Biochemist: This site on elongation factor 1-beta from the TACK group mixes acidic and polar side chains with a few hydrophobic ones, across a helix, strands and loops. How does an antibody Fv make up for the water it displaces there?

The target is: MSKVAVLLRVLPDDAETKPEELYKKIAAALPEKYQVAQYQAEPIAFGLEALRMVILMPEETEGGTEELETIIQSVQGVSQVDVLNVTRFSG

The starting design is: VH: QVQLVQSGAEVKKPGASVKVSCKAFGYNFLYYKIHWVRQAPGQGLEWVGWIIPLNGVTRYAQKFQGRVTMTRDTSISTAYMELSRLRSDDTAVYYCARERKKRYGGLDSWGQGTMVTVSS VL: DIQMTQSPSSVSASVGDRVTIACQASQYIKYGLNWYQQRPGKAPQLLIYAADILESGVPSRFSGSGSGTDFTLTINSLQPEDFATYYCQQSFSNLWTFGGGTKLEIK

Folding the sequences together gives this model.
Amino acid sequence: MSKVAVLLRVLPDDAETKPEELYKKIAAALPEKYQVAQYQAEPIAFGLEALRMVILMPEETEGGTEELETIIQSVQGVSQVDVLNVTRFSG
Amino acid sequence: QVQLVQSGAEVKKPGASVKVSCKAFGYNFLYYKIHWVRQAPGQGLEWVGWIIPLNGVTRYAQKFQGRVTMTRDTSISTAYMELSRLRSDDTAVYYCARERKKRYGGLDSWGQGTMVTVSS
Amino acid sequence: DIQMTQSPSSVSASVGDRVTIACQASQYIKYGLNWYQQRPGKAPQLLIYAADILESGVPSRFSGSGSGTDFTLTINSLQPEDFATYYCQQSFSNLWTFGGGTKLEIK
């Protein structure tokens, strides 16, 4: 099954939330078809850090990234979700 | 062509509950948060909370925690807000509104409002 | 909670004037600030989102500026239809808050 890599930026709703904590909550909420390939903290201001994630998903997913984004938006501690890039994944 | 249509005005006694509906048209109901915002007569806007229709996850303002319940019926694209143990200071117009999908988007579509009057 | 302080609470101005409304957040909100217009008896309408992006259909005489904690809504060349109450609102956190509103009255 063909996959795409989705680069996301996720903002926490509280400066005290660590990116690794947020990543663990997001990973636990994702259905099996969405696999986190990488994640990284990104400093933005005043001790606030964003979470950058690369998520693999089936290329033929109906609605593209809308379900993925909506699930992540529902996770406690998530304020904003931005899709930065979608690229074909070749392994 | 996005439209939110709310149920009609309600008159309630203190201690009762009210449930306001908000039917969505013209977009995919599952993927946009629905917010509830109220406005007492002559007062400003007050955020009550939101629901994500896809999975029913909610967030409520602390002031309403324990008294408000937000639900939805995805088969008819309708969101609901129920407020219990009503007091006279709950008299307000209650709006539903859709959150834009863009980063830091606001409430880009509003229902017409539902007047809830609480009096003895 | 993030408190939003709006000033002034009311302003009277003449058609053609330039009006400026200020909004201050109690903590950093980047550009997560929206502006709404509410005409008497109507639901609020989104005017500006992300601090400075005009909503579709909003006249160019409206503009937003600011980031961080200090934000401004400006109306250039005030028109009679701009008689309304204006609200700022932060969407940076999941616990949204509105400013207290600014009532704009036309002289």

Structural biologist: All the structures and binding effects I describe are computed, not measured. Numbering is sequential along each chain. Binder residues carry VH or VL, and the rest are the target's. Each trial edits the template, the best design so far.

Biochemist: Does VH Arg103 to Gln weaken or strengthen the grip?

Structural biologist: Neither; the predicted grip is essentially unchanged. Arginine forms a salt bridge with Asp82 but sits near the like charge of Arg9. Glutamine rests against Gln80 instead. Losing an attraction and a repulsion together may even out.

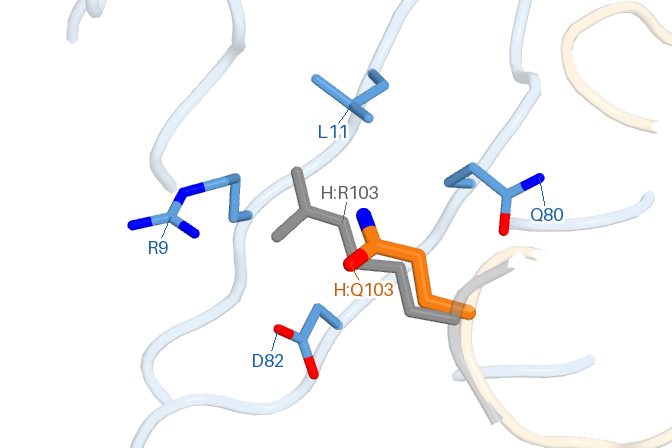
VH Arg103 to Gln, with the old side chain gray, the new one orange, and target Arg9, Leu11, Gln80 and Asp82 blue. Only one of the repeated predictions is pictured each time, with dashes for its possible hydrogen bonds; some don't hold up in repeat predictions, and the text doesn't count them.

Biochemist: If the template acquires VH Tyr31 to Leu, VL Phe92 to Asn and VL Asn94 to Asp, which way does binding move?

Structural biologist: Sharply downward, by prediction. The original residues meet the helix, Leu48 and Asp13, respectively, and the variant has no reliable placement. Aspartate might repel Asp13, but this trial cannot apportion blame.

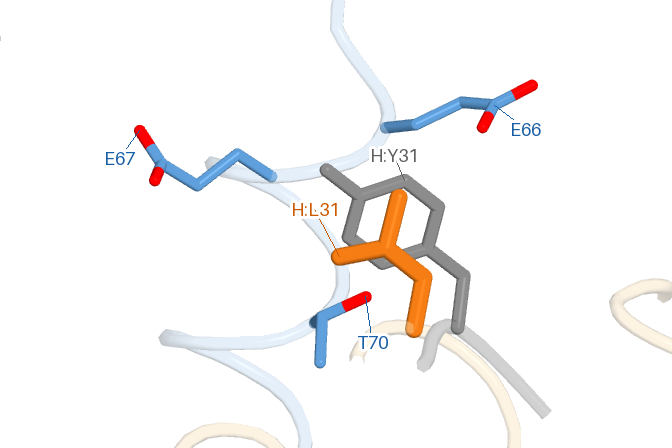
VH Tyr31 to Leu, with target Glu66, Glu67 and Thr70.

Biochemist: Is VH Lys101 to Leu predicted to strengthen or weaken binding?

Structural biologist: Predicted to weaken it greatly. Lysine donates a hydrogen bond to Thr70. Leucine cannot, and it removes a positive charge beside an acidic helix, which may explain why no convincing complex emerges.

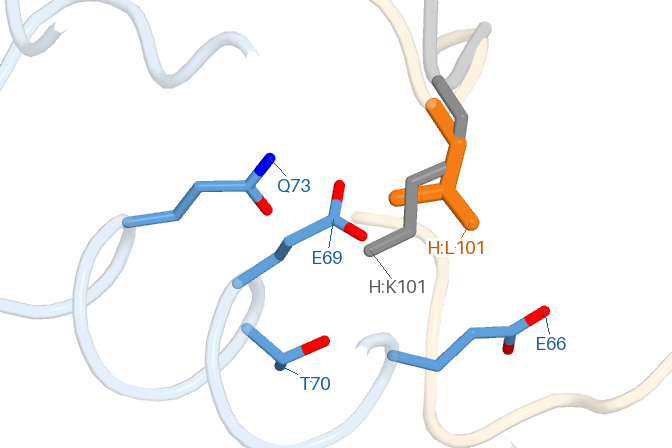
VH Lys101 to Leu, overlaid on the template's pose, with target Glu66, Glu69, Thr70 and Gln73.

Biochemist: Is VH Tyr31 to Leu alone an upgrade?

Structural biologist: No, a large predicted downgrade. Tyrosine lies across Glu66, Glu67 and Thr70, and leucine probably cannot replace that broad, polar-tipped ring. Where the variant would sit is uncertain.

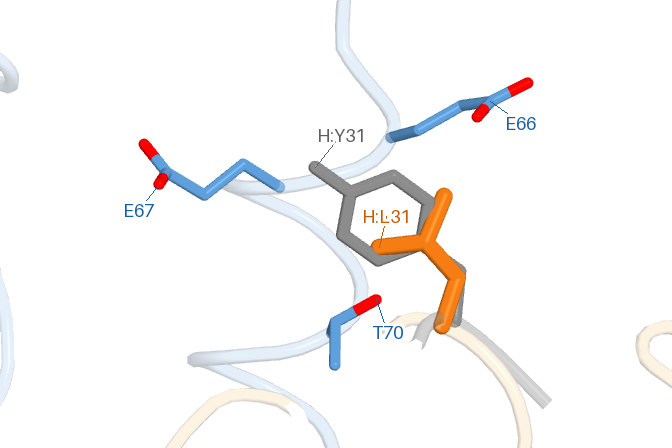
VH Tyr31 to Leu beside target Glu66, Glu67 and Thr70.

Biochemist: Does VH Lys33 to Tyr make the better binder?

Structural biologist: No, predicted far worse. Lysine only grazes Gln73, and the variant cannot be placed dependably, so the contacts don't explain the loss.

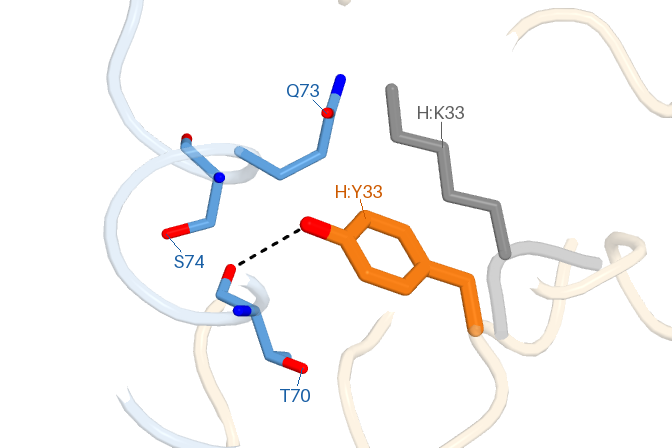
VH Lys33 to Tyr, with target Thr70, Gln73 and Ser74.

Biochemist: Does VH Ile52 to Asn sacrifice binding strength?

Structural biologist: Yes, much of the predicted strength. Isoleucine presses against Gln73 and Ser74, while asparagine leaves the binding mode unresolved. Even this polar stretch of helix seems to want a nonpolar partner.

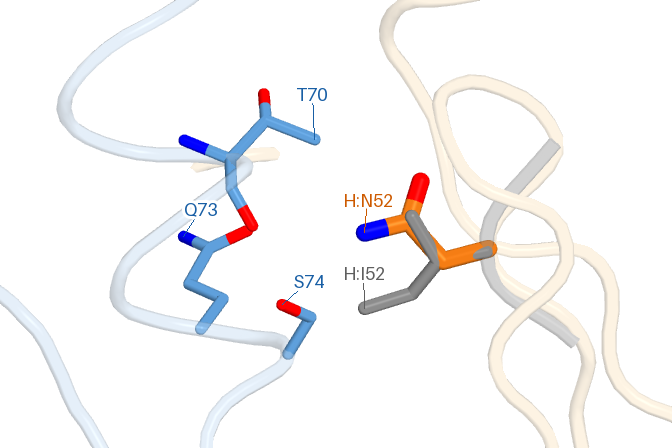
VH Ile52 to Asn, overlaid on the template's pose, with target Thr70, Gln73 and Ser74.

Biochemist: Does VL Phe92 to Tyr loosen or tighten the grip?

Structural biologist: It loosens the modelled grip. The backbone hydrogen bond to Ser79 survives, but packing against Leu48 goes, as does the backbone hydrogen bond from VH Tyr104 to Gln80. The added hydroxyl probably suits that hydrophobic contact poorly.

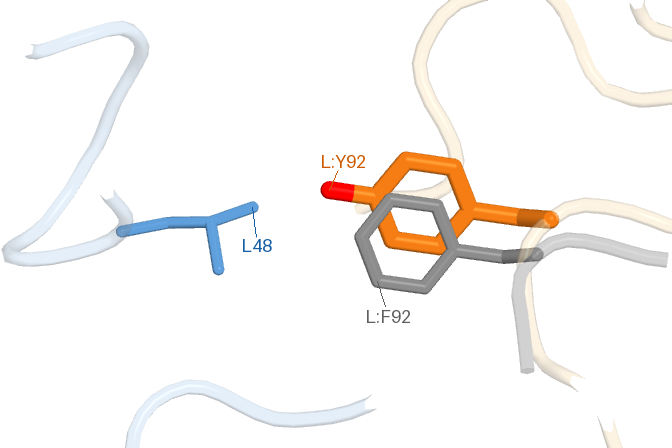
VL Phe92 to Tyr, with target Leu48.

Biochemist: Suppose the template takes VH Leu54 to Ile. Where does binding go?

Structural biologist: Downward, in the prediction. Leucine leans on Thr70; with isoleucine, the arrangement becomes uncertain. Both are hydrophobic, so branching closer to the backbone may be the problem.

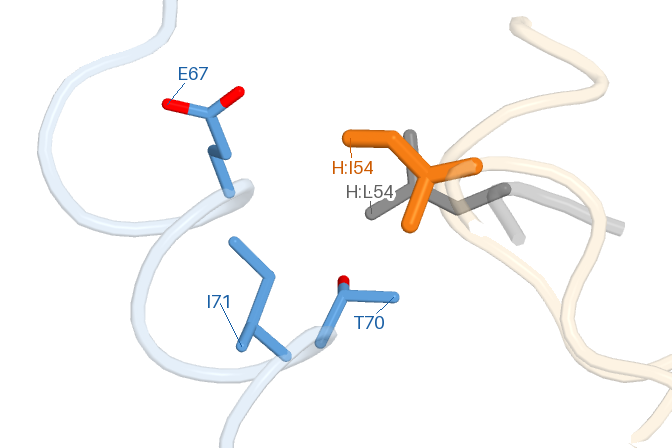
VH Leu54 to Ile, with target Glu67, Thr70 and Ile71.

Biochemist: Do VH Tyr31 to His, VH Val57 to Ser and VL Phe92 to Tyr together strengthen or weaken binding?

Structural biologist: They are predicted to weaken it greatly. No trustworthy pose shows what replaces tyrosine's helix contacts, valine's packing on Ser74 or phenylalanine's on Leu48. The VL edit hurts alone, but neither VH edit is isolated.

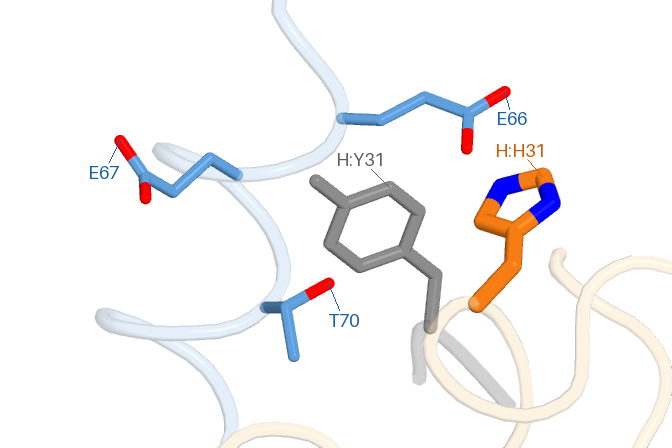
VH Tyr31 to His, overlaid on the template's pose, with target Glu66, Glu67 and Thr70.

Biochemist: Is VH Tyr31 to Asn an upgrade?

Structural biologist: No, a steep computed downgrade, without a settled pose. A small polar side chain fails here as leucine does, suggesting that the ring's coverage of Glu66, Glu67 and Thr70 is what matters.

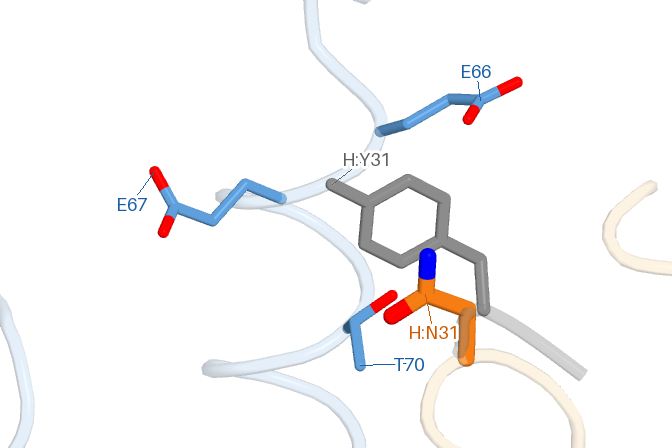
VH Tyr31 to Asn, with target Glu66, Glu67 and Thr70.

Biochemist: Is the VL Ser93 to Arg variant the better binder?

Structural biologist: Yes, predicted better, and it becomes the template. Serine merely brushes Asp13 and Ser79. Arginine hydrogen-bonds to the backbone of Pro12 and Asp13 and lies against Asp13, where VL Asn94 also gains packing and a backbone hydrogen bond. A long, positive donor plausibly suits this acidic loop.

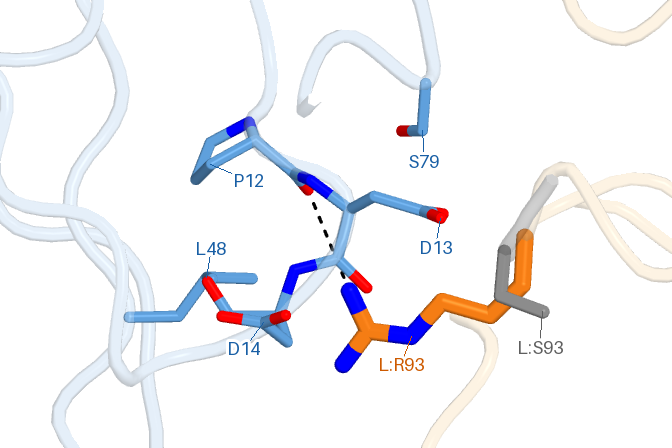
VL Ser93 to Arg, with target Pro12, Asp13, Asp14, Leu48 and Ser79.

Biochemist: Does combining VH Lys101 to Arg, VH Tyr104 to Pro and VL Tyr31 to Lys sacrifice strength?

Structural biologist: No, predicted strength improves, and all three enter the template. Arginine retains the Thr70 hydrogen bond, adding a salt bridge to Glu69, a hydrogen bond to the Glu66 backbone and packing on both. Proline gives up tyrosine's packing on Leu11 and Gln80 and only skims the target. VL position 31 makes no steady contact either way, while VL Arg93 gains packing on Asp14. The helix contacts may drive the gain, but no edit is isolated.

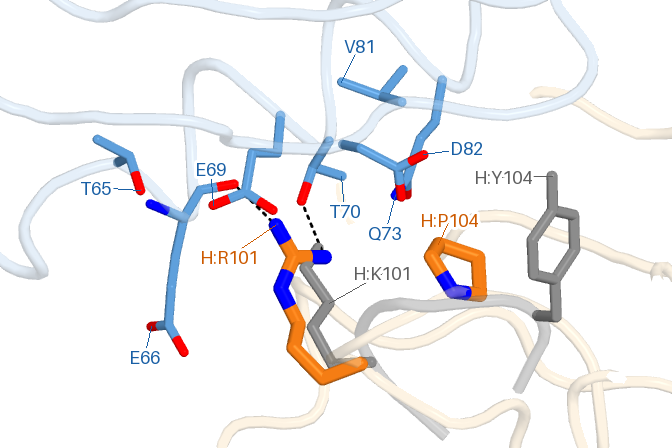
VH Lys101 to Arg and VH Tyr104 to Pro, with target Glu66, Glu69, Thr70, Gln73, Val81 and Asp82.

Biochemist: Does VL Lys30 to Glu weaken or strengthen the grip?

Structural biologist: It strengthens the predicted grip and joins the template. Lysine sits near the positive Arg9, so glutamate's salt bridge there likely turns repulsion into attraction. VL Tyr28 gains packing on Ile44 and VL Phe92 on Leu11, although VH Arg101 loses its hydrogen bond to the Glu66 backbone.

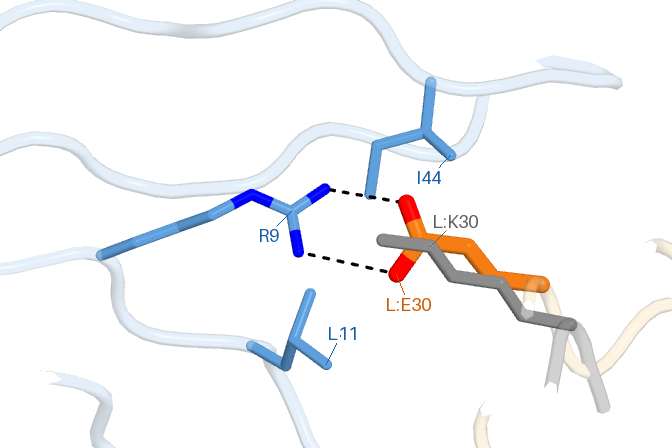
VL Lys30 to Glu, with target Arg9, Leu11 and Ile44.

Biochemist: With VH Ile52 to Val, which way would binding move?

Structural biologist: Downward, as modelled. Valine keeps the packing on Ser74 but loses Gln73, and VL Arg93 loses its hydrogen bond to Pro12. Reach seems to matter here as well as nonpolar character.

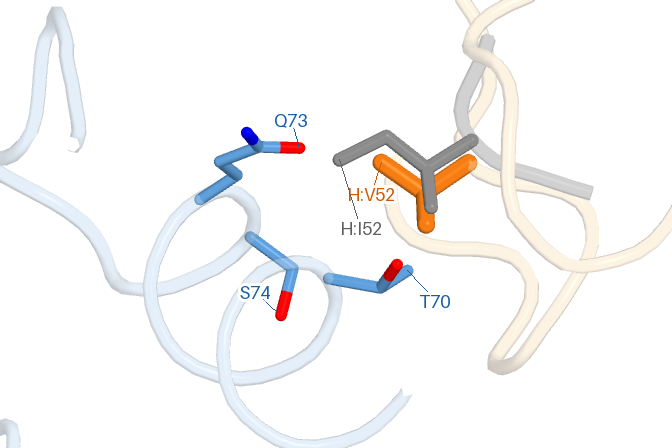
VH Ile52 to Val, with target Thr70, Gln73 and Ser74.

Biochemist: Should VH Leu54 to Asn strengthen or weaken binding?

Structural biologist: It is predicted to weaken it. Asparagine still meets Thr70, and VH Lys33 gains packing on Gln73, but VH Tyr31 loses its packing on Glu67 and Thr70, and VH Arg101 its Thr70 hydrogen bond. Given isoleucine's result, leucine's particular shape may help seat its neighbours.

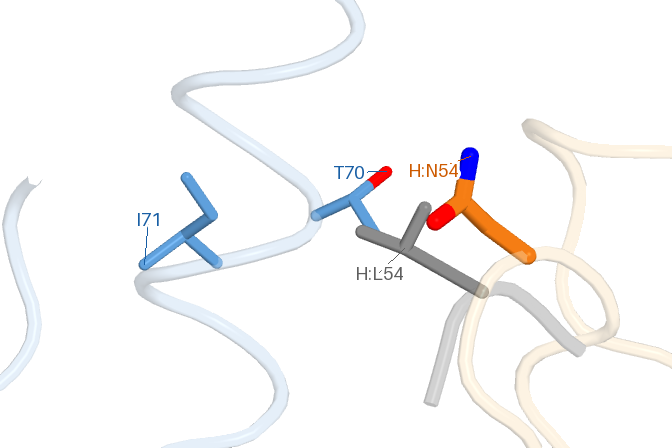
VH Leu54 to Asn, with target Thr70 and Ile71.

Biochemist: Is VH Arg101 to Asn an upgrade?

Structural biologist: No, a predicted downgrade. The Glu69 salt bridge, Thr70 hydrogen bond and Glu66 packing give way to glancing contacts, though VL Asn94 gains packing on Ser79. Like leucine, asparagine presumably lacks the necessary length and charge.

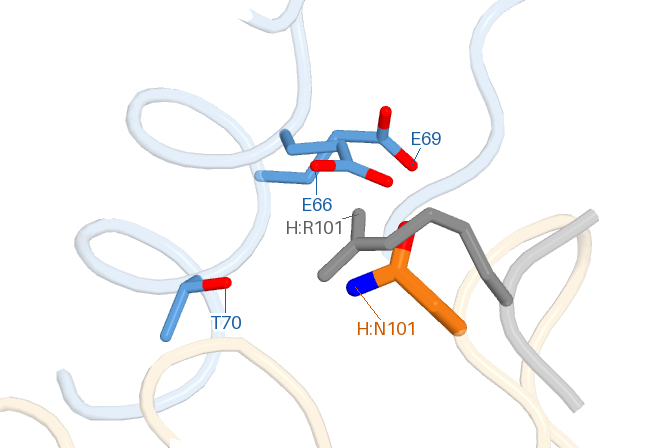
VH Arg101 to Asn, with target Glu66, Glu69 and Thr70.

Biochemist: Does VL Asn94 to Tyr give the better binder?

Structural biologist: No, predicted worse. Asparagine hydrogen-bonds to Asp13 and the Val78 backbone. Tyrosine rests on Asp13 and Ser79 and makes a backbone hydrogen bond to Ser79, apparently too little to replace that network.

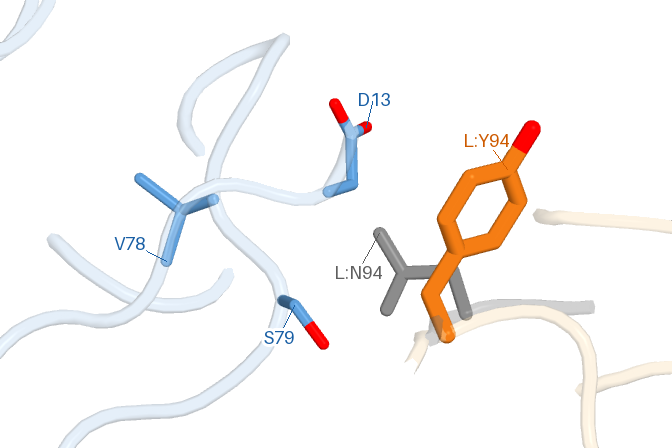
VL Asn94 to Tyr, with target Asp13, Val78 and Ser79.

Biochemist: Which design is best overall?

Structural biologist: The one carrying VH Lys101 to Arg, VH Tyr104 to Pro, VL Lys30 to Glu, VL Tyr31 to Lys and VL Ser93 to Arg. It is predicted to bind far better than the start, with a confidently modelled interface.

Its sequence is: VH: QVQLVQSGAEVKKPGASVKVSCKAFGYNFLYYKIHWVRQAPGQGLEWVGWIIPLNGVTRYAQKFQGRVTMTRDTSISTAYMELSRLRSDDTAVYYCARERRKRPGGLDSWGQGTMVTVSS VL: DIQMTQSPSSVSASVGDRVTIACQASQYIEKGLNWYQQRPGKAPQLLIYAADILESGVPSRFSGSGSGTDFTLTINSLQPEDFATYYCQQSFRNLWTFGGGTKLEIK

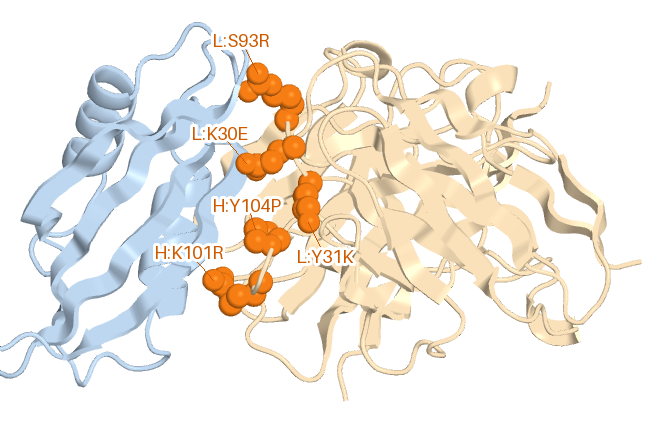
The final complex, with the target pale blue, the binder pale orange and side chains that differ from the start as orange spheres.

Biochemist: So what does this target want from a binder?

Structural biologist: The predictions favor matched charges: VH Arg101 at Glu69, VL Glu30 at Arg9 and VL Arg93 along the acidic loop. VH Arg59 pairs with Asp13 and VH Arg103 with Asp82, though glutamine serves about as well at the latter position in the starting design.

On the helix, they favor the aromatic VH Tyr31 and the aliphatic shapes of VH Ile52 and VH Leu54, with VH Asn55 and VH Val57 meeting Ser74. Elsewhere, the rings of VL Tyr28 and VL Phe92 cover hydrophobic residues, while the compact VL Asn94 supplies hydrogen bonds.

They argue against shrinking or rebranching the helix-packing residues at VH 31, 52 and 54, a neutral side chain at VH 101, a positive one at VL 30, and tyrosine at VH 33, VL 92 or VL 94.